Interviewer: The starting design is a 66-residue minibinder against a DUF664 domain-containing protein from Planctomycetota.

Target: MTVDAAELFRKAIIEQLEEQRDAVRQLAEPLTEKQLWSKPVDPGNSIGHLILHLTGNLNHFVGAQLGGSGYVRDREREFTEADPPAKAVLLADLDKAVAVFRRVVEKLDAAKLSAPHPEARFGSVMKALMHLVGHFALHRGQMSYIVRLANSG

Starting binder: SDIEVKAVKLLIRIYILAKTGNDPENQEEFKELAEELKEIVSENPGLAPLVEEFTAIMASMSPDDD

Structure prediction before any mutation:
């Protein structure tokens, strides 16, 4: 990978994640706390739990594994949290995880992007970042569908 | 440049959709993004080498499990 290609990739992957985060904020802002944490289908997730999951996912695979933050993930609790934070705290924590993604990724040179990610199933760091942004976009789509169901009477 | 970043963003999204399978909603989005990328390159022919470079990088990645 060339130096110019690495710079373009870093800018593009960061902007794509930030756009997806903005879309999550937009869909979540008008929701009541009840709507945010409701699980409308079984098996299924709430929008609130999906946001906890996206935050934990980024803090783990980027913050801890690439950036050395020391974050310790409790993946199971992302889907089972019974004492959820207020919406403002939930969204602020998501913003912090996205800011961590930006800070870590903007420092990755071409060699680091081509190197193996600590999670072997991802392959390279570059491939891991594409997977993580796609995973984020998938869950944003699920949140949009949950909102659409709630609005369908 | 902003247009180059936009082109790489489309390539990344197209790659992700190609890896996620045959969901009809994903296929519709894939077609929309592919058309948008084609339009950008037709209006900005100097982007063709960049698009080829990123496509080759993505094609050289190992197949991965979902």
């Amino acid at each position: 990978m060339t130096v110019d290609a690495a710079e373009l990739f870093r800018k593009a992957i960061i902007e794509q994640l930030e756009e997806q985060r903005d879309a999550v904020r937009q869909l979540a802002e008008p929701l009541t706390e009840k709507q945010l944490w409701s699980k409308p289908v079984d098996p299924g997730n709430s929008i609130g739990h999906l946001i906890l999951h996206l935050t934990g996912n980024l803090n783990h695979f980027v913050g801890a594994q690439l950036g050395g933050s020391g974050y310790v993930r409790d993946r199971e609790r992302e889907f089972t949290e019974a004492d959820p934070p207020a919406k403002a705290v939930l969204l602020a924590d998501l913003d912090k995880a996205v800011a961590v993604f930006r800070r870590v990724v903007e420092k990755l040179d071409a060699a680091k992007l081509s190197a193996p990610h600590p999670e072997a199933r991802f392959g390279s760091v570059m491939k891991a970042l594409m997977h993580l942004v796609g995973h984020f976009a998938l869950h944003r789509g699920q949140m949009s569908y949950i909102v659409r169901l709630a609005n369908s009477g | 440049s902003d247009i180059e970043v936009k082109a790489v963003k489309l390539l990344i999204r197209i790659y992700i959709l190609a890896k996620t399978g045959n969901d009809p909603e994903n296929q519709e989005e894939f077609k929309e993004l592919a058309e948008e990328l084609k339009e950008i390159v037709s209006e900005n022919p100097g982007l063709a080498p960049l698009v080829e470079e990123f496509t080759a990088i993505m094609a050289s990645m190992s197949p991965d499990d979902d």

How does it sit?

Designer: The structures are predicted, and every change in binding is a computational assessment of those interfaces, not a measurement. The binder lays helices 1 and 3 against a mostly helical surface. On helix 1, Ile12 nestles among the target's Phe9, Ala12, Ile13 and Met130, while Lys9 forms salt bridges with the target's Glu15 and Glu19. From helix 3, Phe54, Ile57 and Met61 gather around the target's Met126.

Interviewer: What does Arg13Leu/Phe54Trp do to the binder?

Designer: It is probably a poorer predicted binder, so the start remains the incumbent, the best design so far. Leu13 meets the target's Gln16, as arginine does. Trp54 keeps the target's Phe9 and Met126 but loses Ala5 and Leu8. The larger ring may fit less well, though either swap could be responsible.

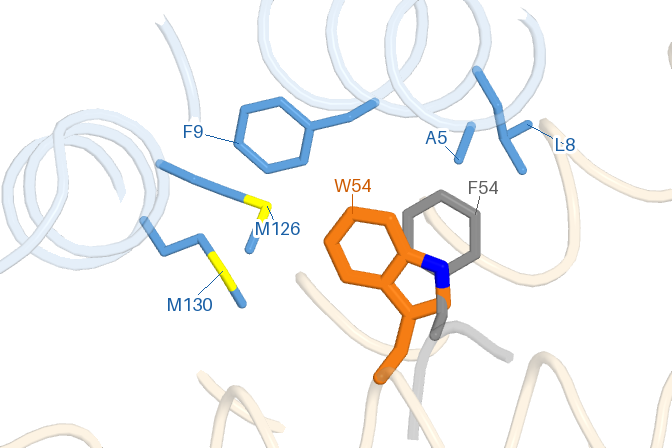
Phe54Trp, with the old side chain gray, the new one orange, and the target's Ala5, Leu8, Phe9, Met126 and Met130 blue. Dashes in these pictures mark polar contacts in a single prediction; the text follows the consensus of the predictions, so the two can differ.

Interviewer: And Ile12Lys/Glu25Met?

Designer: That variant is predicted to bind far more weakly, and it cannot be placed reliably on the target. Glu25, on helix 2, only grazes the target's Arg148 to begin with. The likelier cause is Lys12, which would bring a charge into a hydrophobic patch.

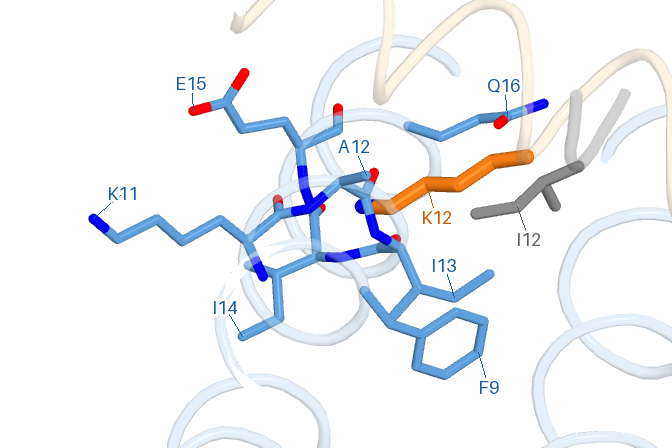
Ile12Lys, laid onto the earlier design's pose, near target residues including Phe9, Ala12 and Ile13.

Interviewer: What about Ile12Trp alone?

Designer: It is predicted to diminish binding greatly, again with no dependable placement. Tryptophan is hydrophobic but much bulkier than isoleucine, which suggests limited room between the target's Phe9, Ile13 and Met130.

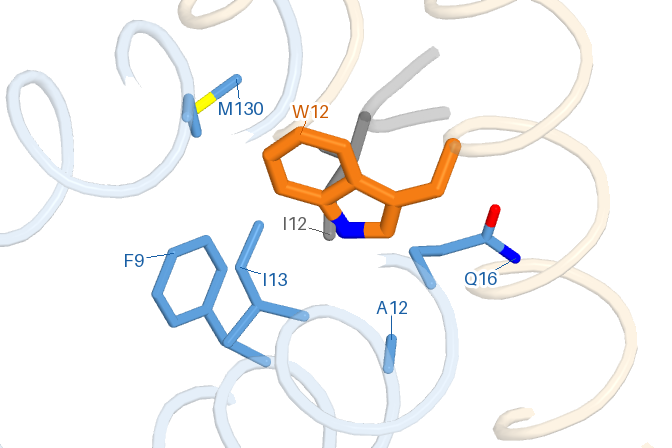
Ile12Trp among the target's Phe9, Ala12, Ile13, Gln16 and Met130.

Interviewer: How does Arg13Lys fare?

Designer: It is predicted to bind more tightly and becomes the incumbent. Both side chains are positive, and both rest against the target's Gln16. Lysine's slimmer tip may be easier to accommodate, but the contacts don't explain the gain.

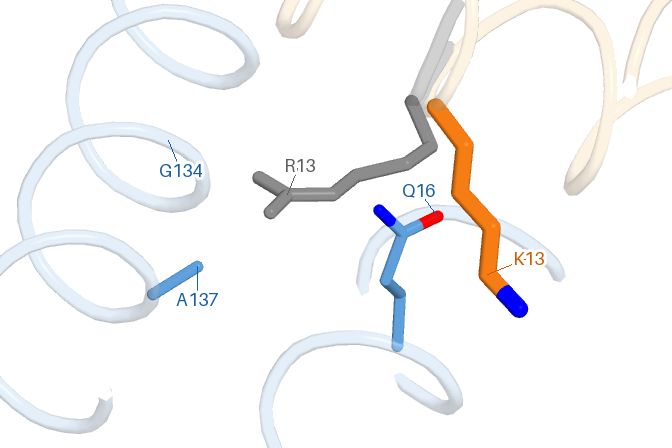
Arg13Lys with the target's Gln16, Gly134 and Ala137.

Interviewer: From there, what about Val5Leu/Lys13Thr?

Designer: This is a poorer predicted binder. Leu5 keeps valine's contacts with the target's Lys11 and Ala12. Thr13 trades packing for a hydrogen bond to the target's Gln16, and binder Lys9 gains a backbone hydrogen bond with that residue too. However, the binder's Ile57, Met61 and Ser62 lose contacts with the target's Met1, Met126 and Lys127, respectively. Those losses on helix 3 may outweigh the new bonds.

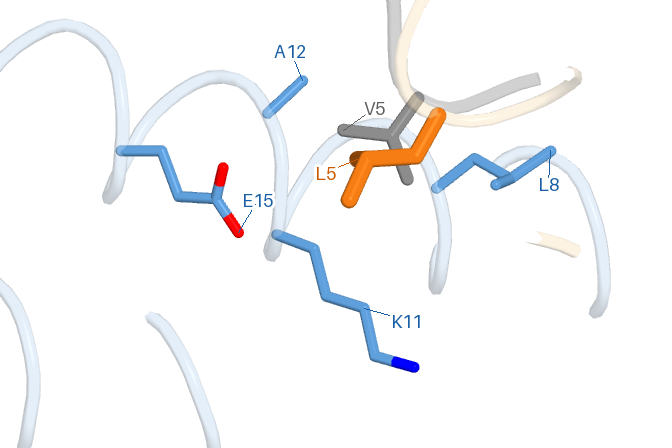
Val5Leu beside the target's Leu8, Lys11, Ala12 and Glu15.

Interviewer: What happens with Met61Val/Pro63Ala, on helix 3?

Designer: The pair is predicted to diminish binding sharply. Met61 reaches the target's Met126, Lys127 and Met130, whereas the shorter valine only brushes its His131. Position 63 has no lasting contact either way. Binder Asp66 picks up the target's His135, but binder Val5 and Ser62 lose their contacts. Losing methionine's reach seems the main cost, although that swap isn't isolated.

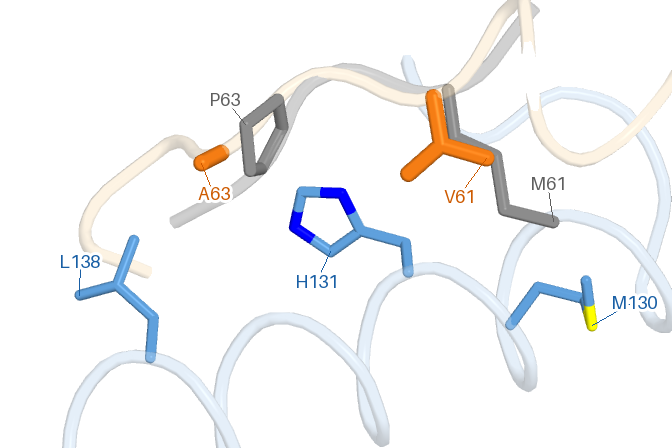
Met61Val/Pro63Ala, with the old binder laid onto the new pose, near the target's Met130, His131 and Leu138.

Interviewer: And Asp64Glu?

Designer: Predicted binding is essentially unchanged, so the incumbent keeps Asp64. Either acid, late in helix 3, only skims the target's Lys127, and the extra length appears to add little.

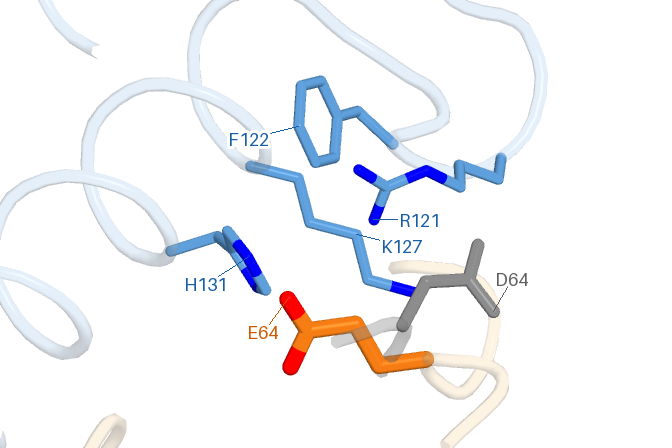
Asp64Glu with the target's Arg121, Phe122, Lys127 and His131.

Interviewer: What comes of Lys19Glu/Pro63Asp?

Designer: It is a better predicted binder, and both swaps are carried forward. Neither position holds a steady contact before or after. Elsewhere, binder Glu53 gains packing against the target's Thr2, while binder Ser62 loses its backbone hydrogen bond with the target's Lys127. The added negative charge or the removal of proline from helix 3 might help, but the contacts leave the cause open.

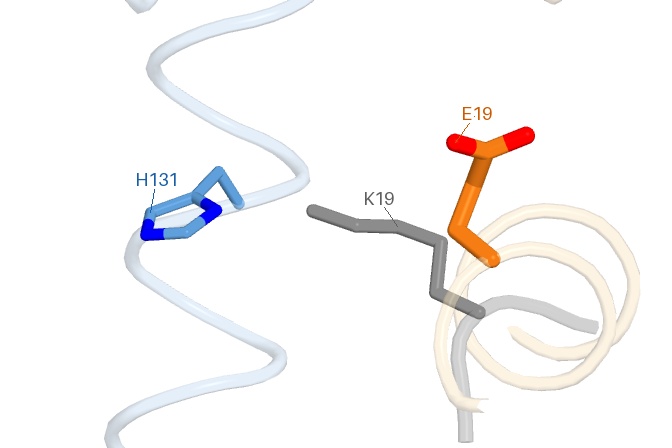
Lys19Glu with the target's His131.

Interviewer: How about Val5Asn/Asp66Glu?

Designer: This variant is predicted to bind much more weakly. Asn5 still meets the target's Lys11 but loses Ala12, and binder Glu53 loses its packing against the target's Thr2. At the binder's tail, Glu66 gives up a faint contact with the target's Arg121. A polar amide is plausibly a poor replacement for valine against alanine's methyl group, though both swaps may contribute.

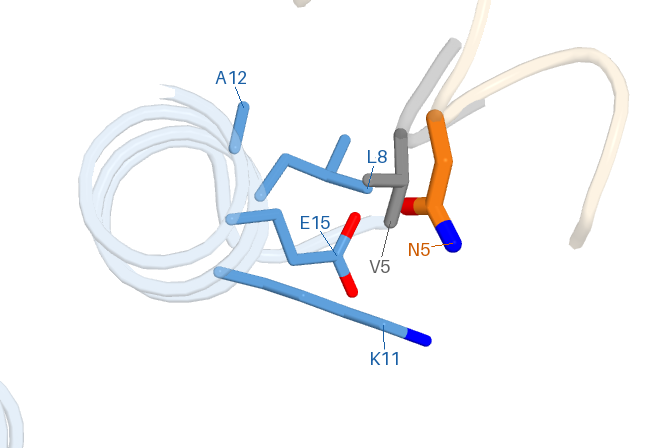
Val5Asn beside the target's Leu8, Lys11, Ala12 and Glu15.

Interviewer: What does Tyr15Leu/Glu53Asn give?

Designer: A far poorer predicted binder, whose position on the target is uncertain. In the incumbent, Tyr15 on helix 1 lies against the target's Met130, and Glu53 on helix 3 hydrogen-bonds to the side chain and backbone of the target's Thr2. The shorter replacements may fail to reach these partners, but their effects can't be separated here.

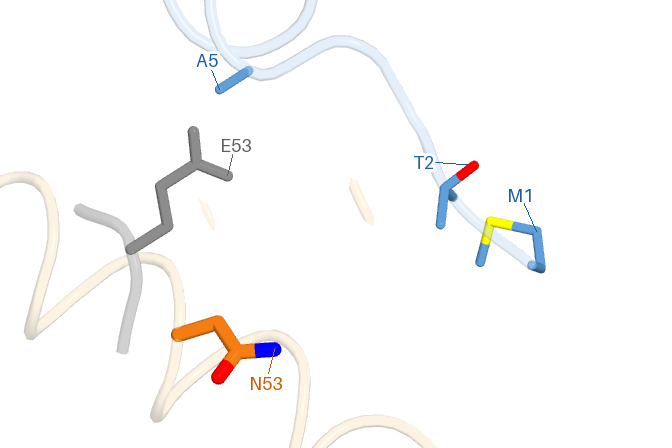
Glu53Asn near the target's Met1, Thr2 and Ala5.

Interviewer: And Ile12Leu/Met61Phe?

Designer: Together they are predicted to diminish binding. Leu12 touches the same target residues as isoleucine. Phe61 retains the target's Met126, Lys127 and Met130, including a backbone hydrogen bond with Lys127. The contacts therefore offer no explanation. Perhaps leucine's different branching or the rigid ring fits less snugly.

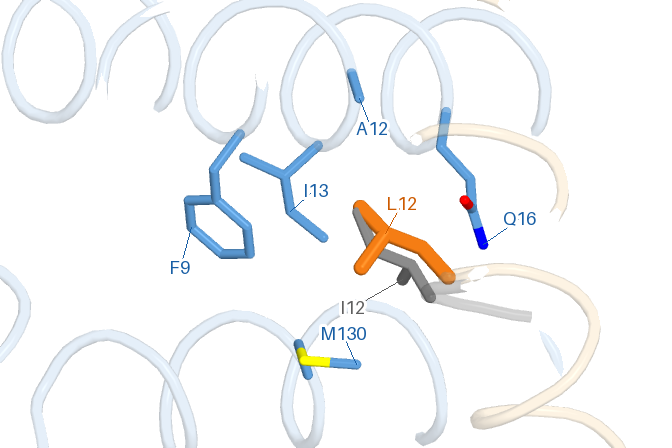
Ile12Leu among the target's Phe9, Ala12, Ile13, Gln16 and Met130.

Interviewer: What does Tyr15Val do by itself?

Designer: It is predicted to bind far more weakly. Val15 still reaches the target's Met130, but the binder shifts. Its Ile12 loses the target's Phe9 and Met130, and its Ile16 also leaves Met130. New contacts with the target's Ala137, Lys127 and His131 apparently don't compensate. The tyrosine ring may help set how helix 1 sits.

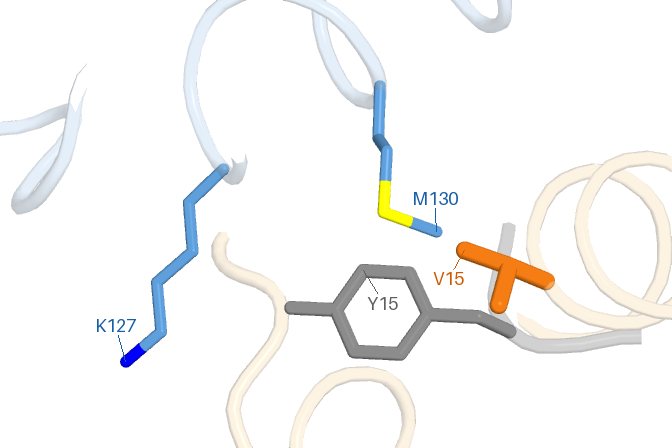
Tyr15Val beside the target's Lys127 and Met130.

Interviewer: And Tyr15Ser?

Designer: That is also a much poorer predicted binder. Small, polar serine hardly reaches the target's Met130. Aromatic rings pack well against methionine's sulfur, and the loss of that broad surface would fit the serine, valine and leucine variants alike.

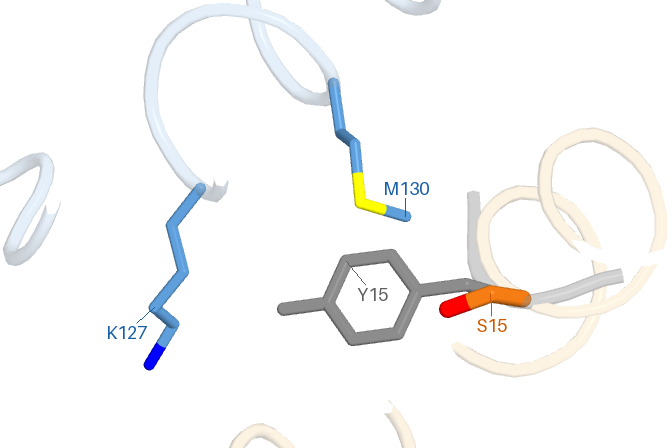
Tyr15Ser beside the target's Lys127 and Met130.

Interviewer: What about Ile16Pro/Asp63Gln?

Designer: These swaps are predicted to diminish binding greatly. Ile16 lies against the target's Met130 and Gly134, whereas Pro16 meets its Ala137 in a shifted pose. Position 63 still has no regular partner. Proline lacks the backbone amide hydrogen that a helix relies on, so distortion of helix 1 is the likelier cause.

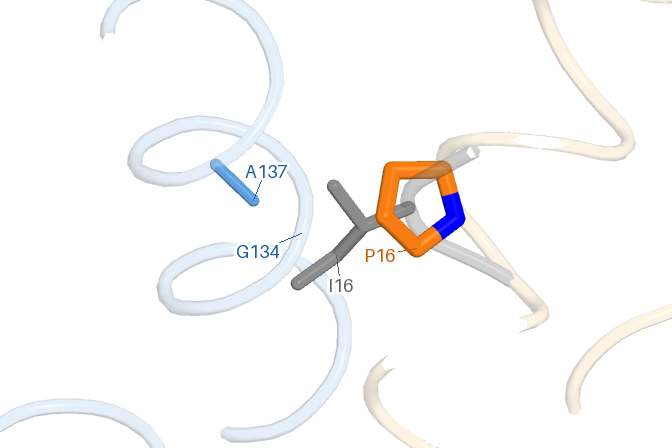
Ile16Pro, with the old binder laid onto the new pose, near the target's Gly134 and Ala137.

Interviewer: How does Thr20Gln/Asp66Asn compare?

Designer: It is predicted to boost binding, and both swaps join the incumbent. Thr20, on helix 1, has no stable contact, but the longer Gln20 hydrogen-bonds to the backbone of the target's Gly134. Glycine has no side chain to obstruct that approach. Asn66 drops the tail's glancing contact with the target's Arg121. The new bond is a plausible source of the gain, though no variant isolates it.

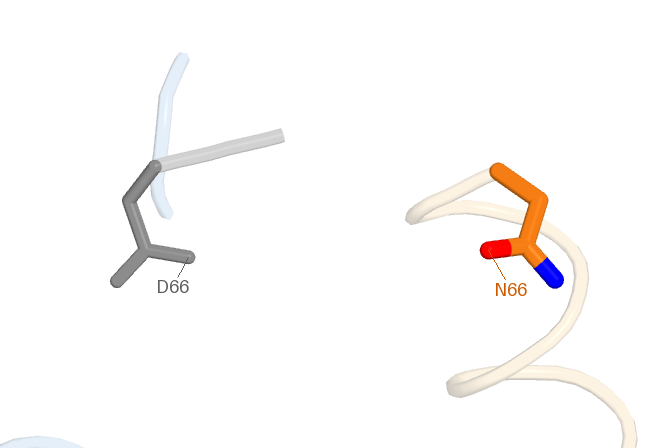
Asp66Asn, with the old binder laid onto the new pose and no target residue near enough to draw.

Interviewer: What happens with Leu50Gly/Asp65Phe?

Designer: The variant is predicted to bind more weakly. Gly50 gives up leucine's contact with the target's Leu8, and Phe65 replaces a salt bridge to the target's Lys127 with packing. Binder Phe54 takes up target Leu8 as binder Val8 leaves it, and helix 3 gains a backbone hydrogen bond with target Lys127 but loosens at target Met1 and Thr2. Lost packing, lost charge pairing and glycine's flexibility could all contribute.

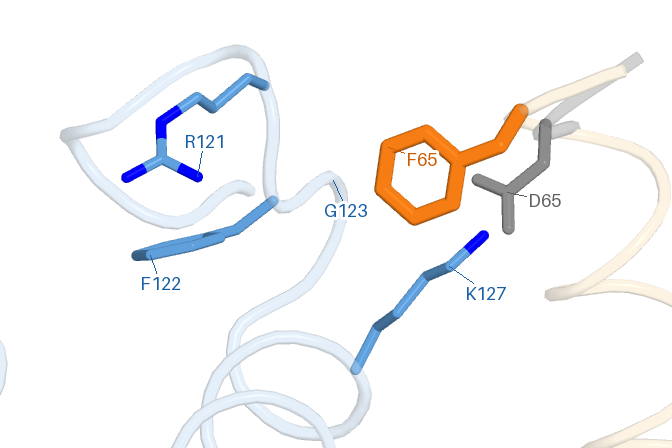
Asp65Phe with the target's Arg121, Phe122, Gly123 and Lys127.

Interviewer: And Asp2Glu/Asp64Glu?

Designer: It is predicted to bind about as tightly, so the incumbent stays. Position 2, early in helix 1, has no persistent contact with either acid in place. Glu64 just brushes the target's Lys127, with which binder Met61 gains a backbone hydrogen bond. Both swaps preserve charge at the periphery, which may be why they matter little.

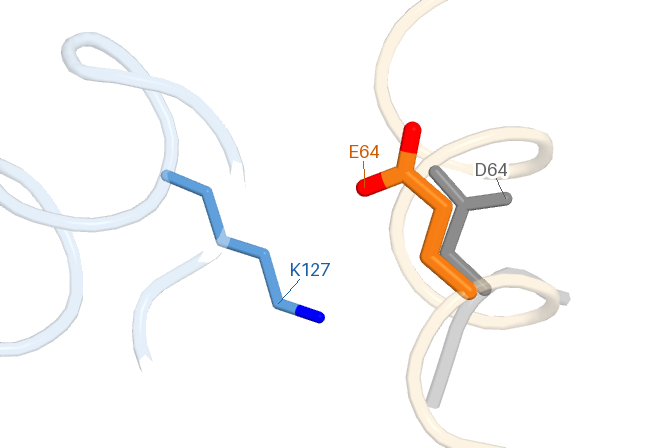
Asp64Glu near the target's Lys127.

Interviewer: Which design comes out best overall?

Designer: The one carrying Arg13Lys/Lys19Glu/Thr20Gln/Pro63Asp/Asp66Asn. It is a far better predicted binder than the start, and its interface is modelled with confidence.

Its sequence is: SDIEVKAVKLLIKIYILAEQGNDPENQEEFKELAEELKEIVSENPGLAPLVEEFTAIMASMSDDDN

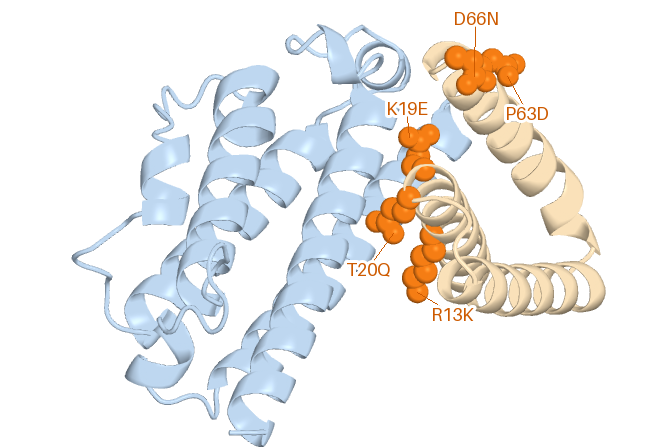
The whole final complex, with the target pale blue, the binder pale orange and the side chains that differ from the start as orange spheres.

Interviewer: So what does this target want from a binder?

Designer: The predictions favor a closely fitted hydrophobic face. On binder helix 1, that means Ile12 in the patch around the target's Phe9, aromatic Tyr15 and aliphatic Ile16 against its Met130, and compact Val5 and Val8 over its Ala12. On helix 3, Leu50 covers the target's Leu8, while Phe54, Ile57 and the long, flexible Met61 surround its Met126. The evidence is most direct for binder positions 12 and 15, where single swaps are very costly.

Around that face, the predictions prefer lysine to arginine at binder position 13. The best design also pairs its Lys9 with the target's Glu15 and Glu19, its Asp65 with target Lys127, its Glu53 with target Thr2, and its Gln20 with the backbone of target Gly134. Either acid serves at binder positions 2 and 64.

The predictions argue against great bulk at binder position 12 and small side chains at 15. With less certainty, because the swaps come in pairs, they also disfavor a charge at 12, a polar residue at 5, a short side chain at 61, and proline at 16 or glycine at 50, within the helices that carry the interface.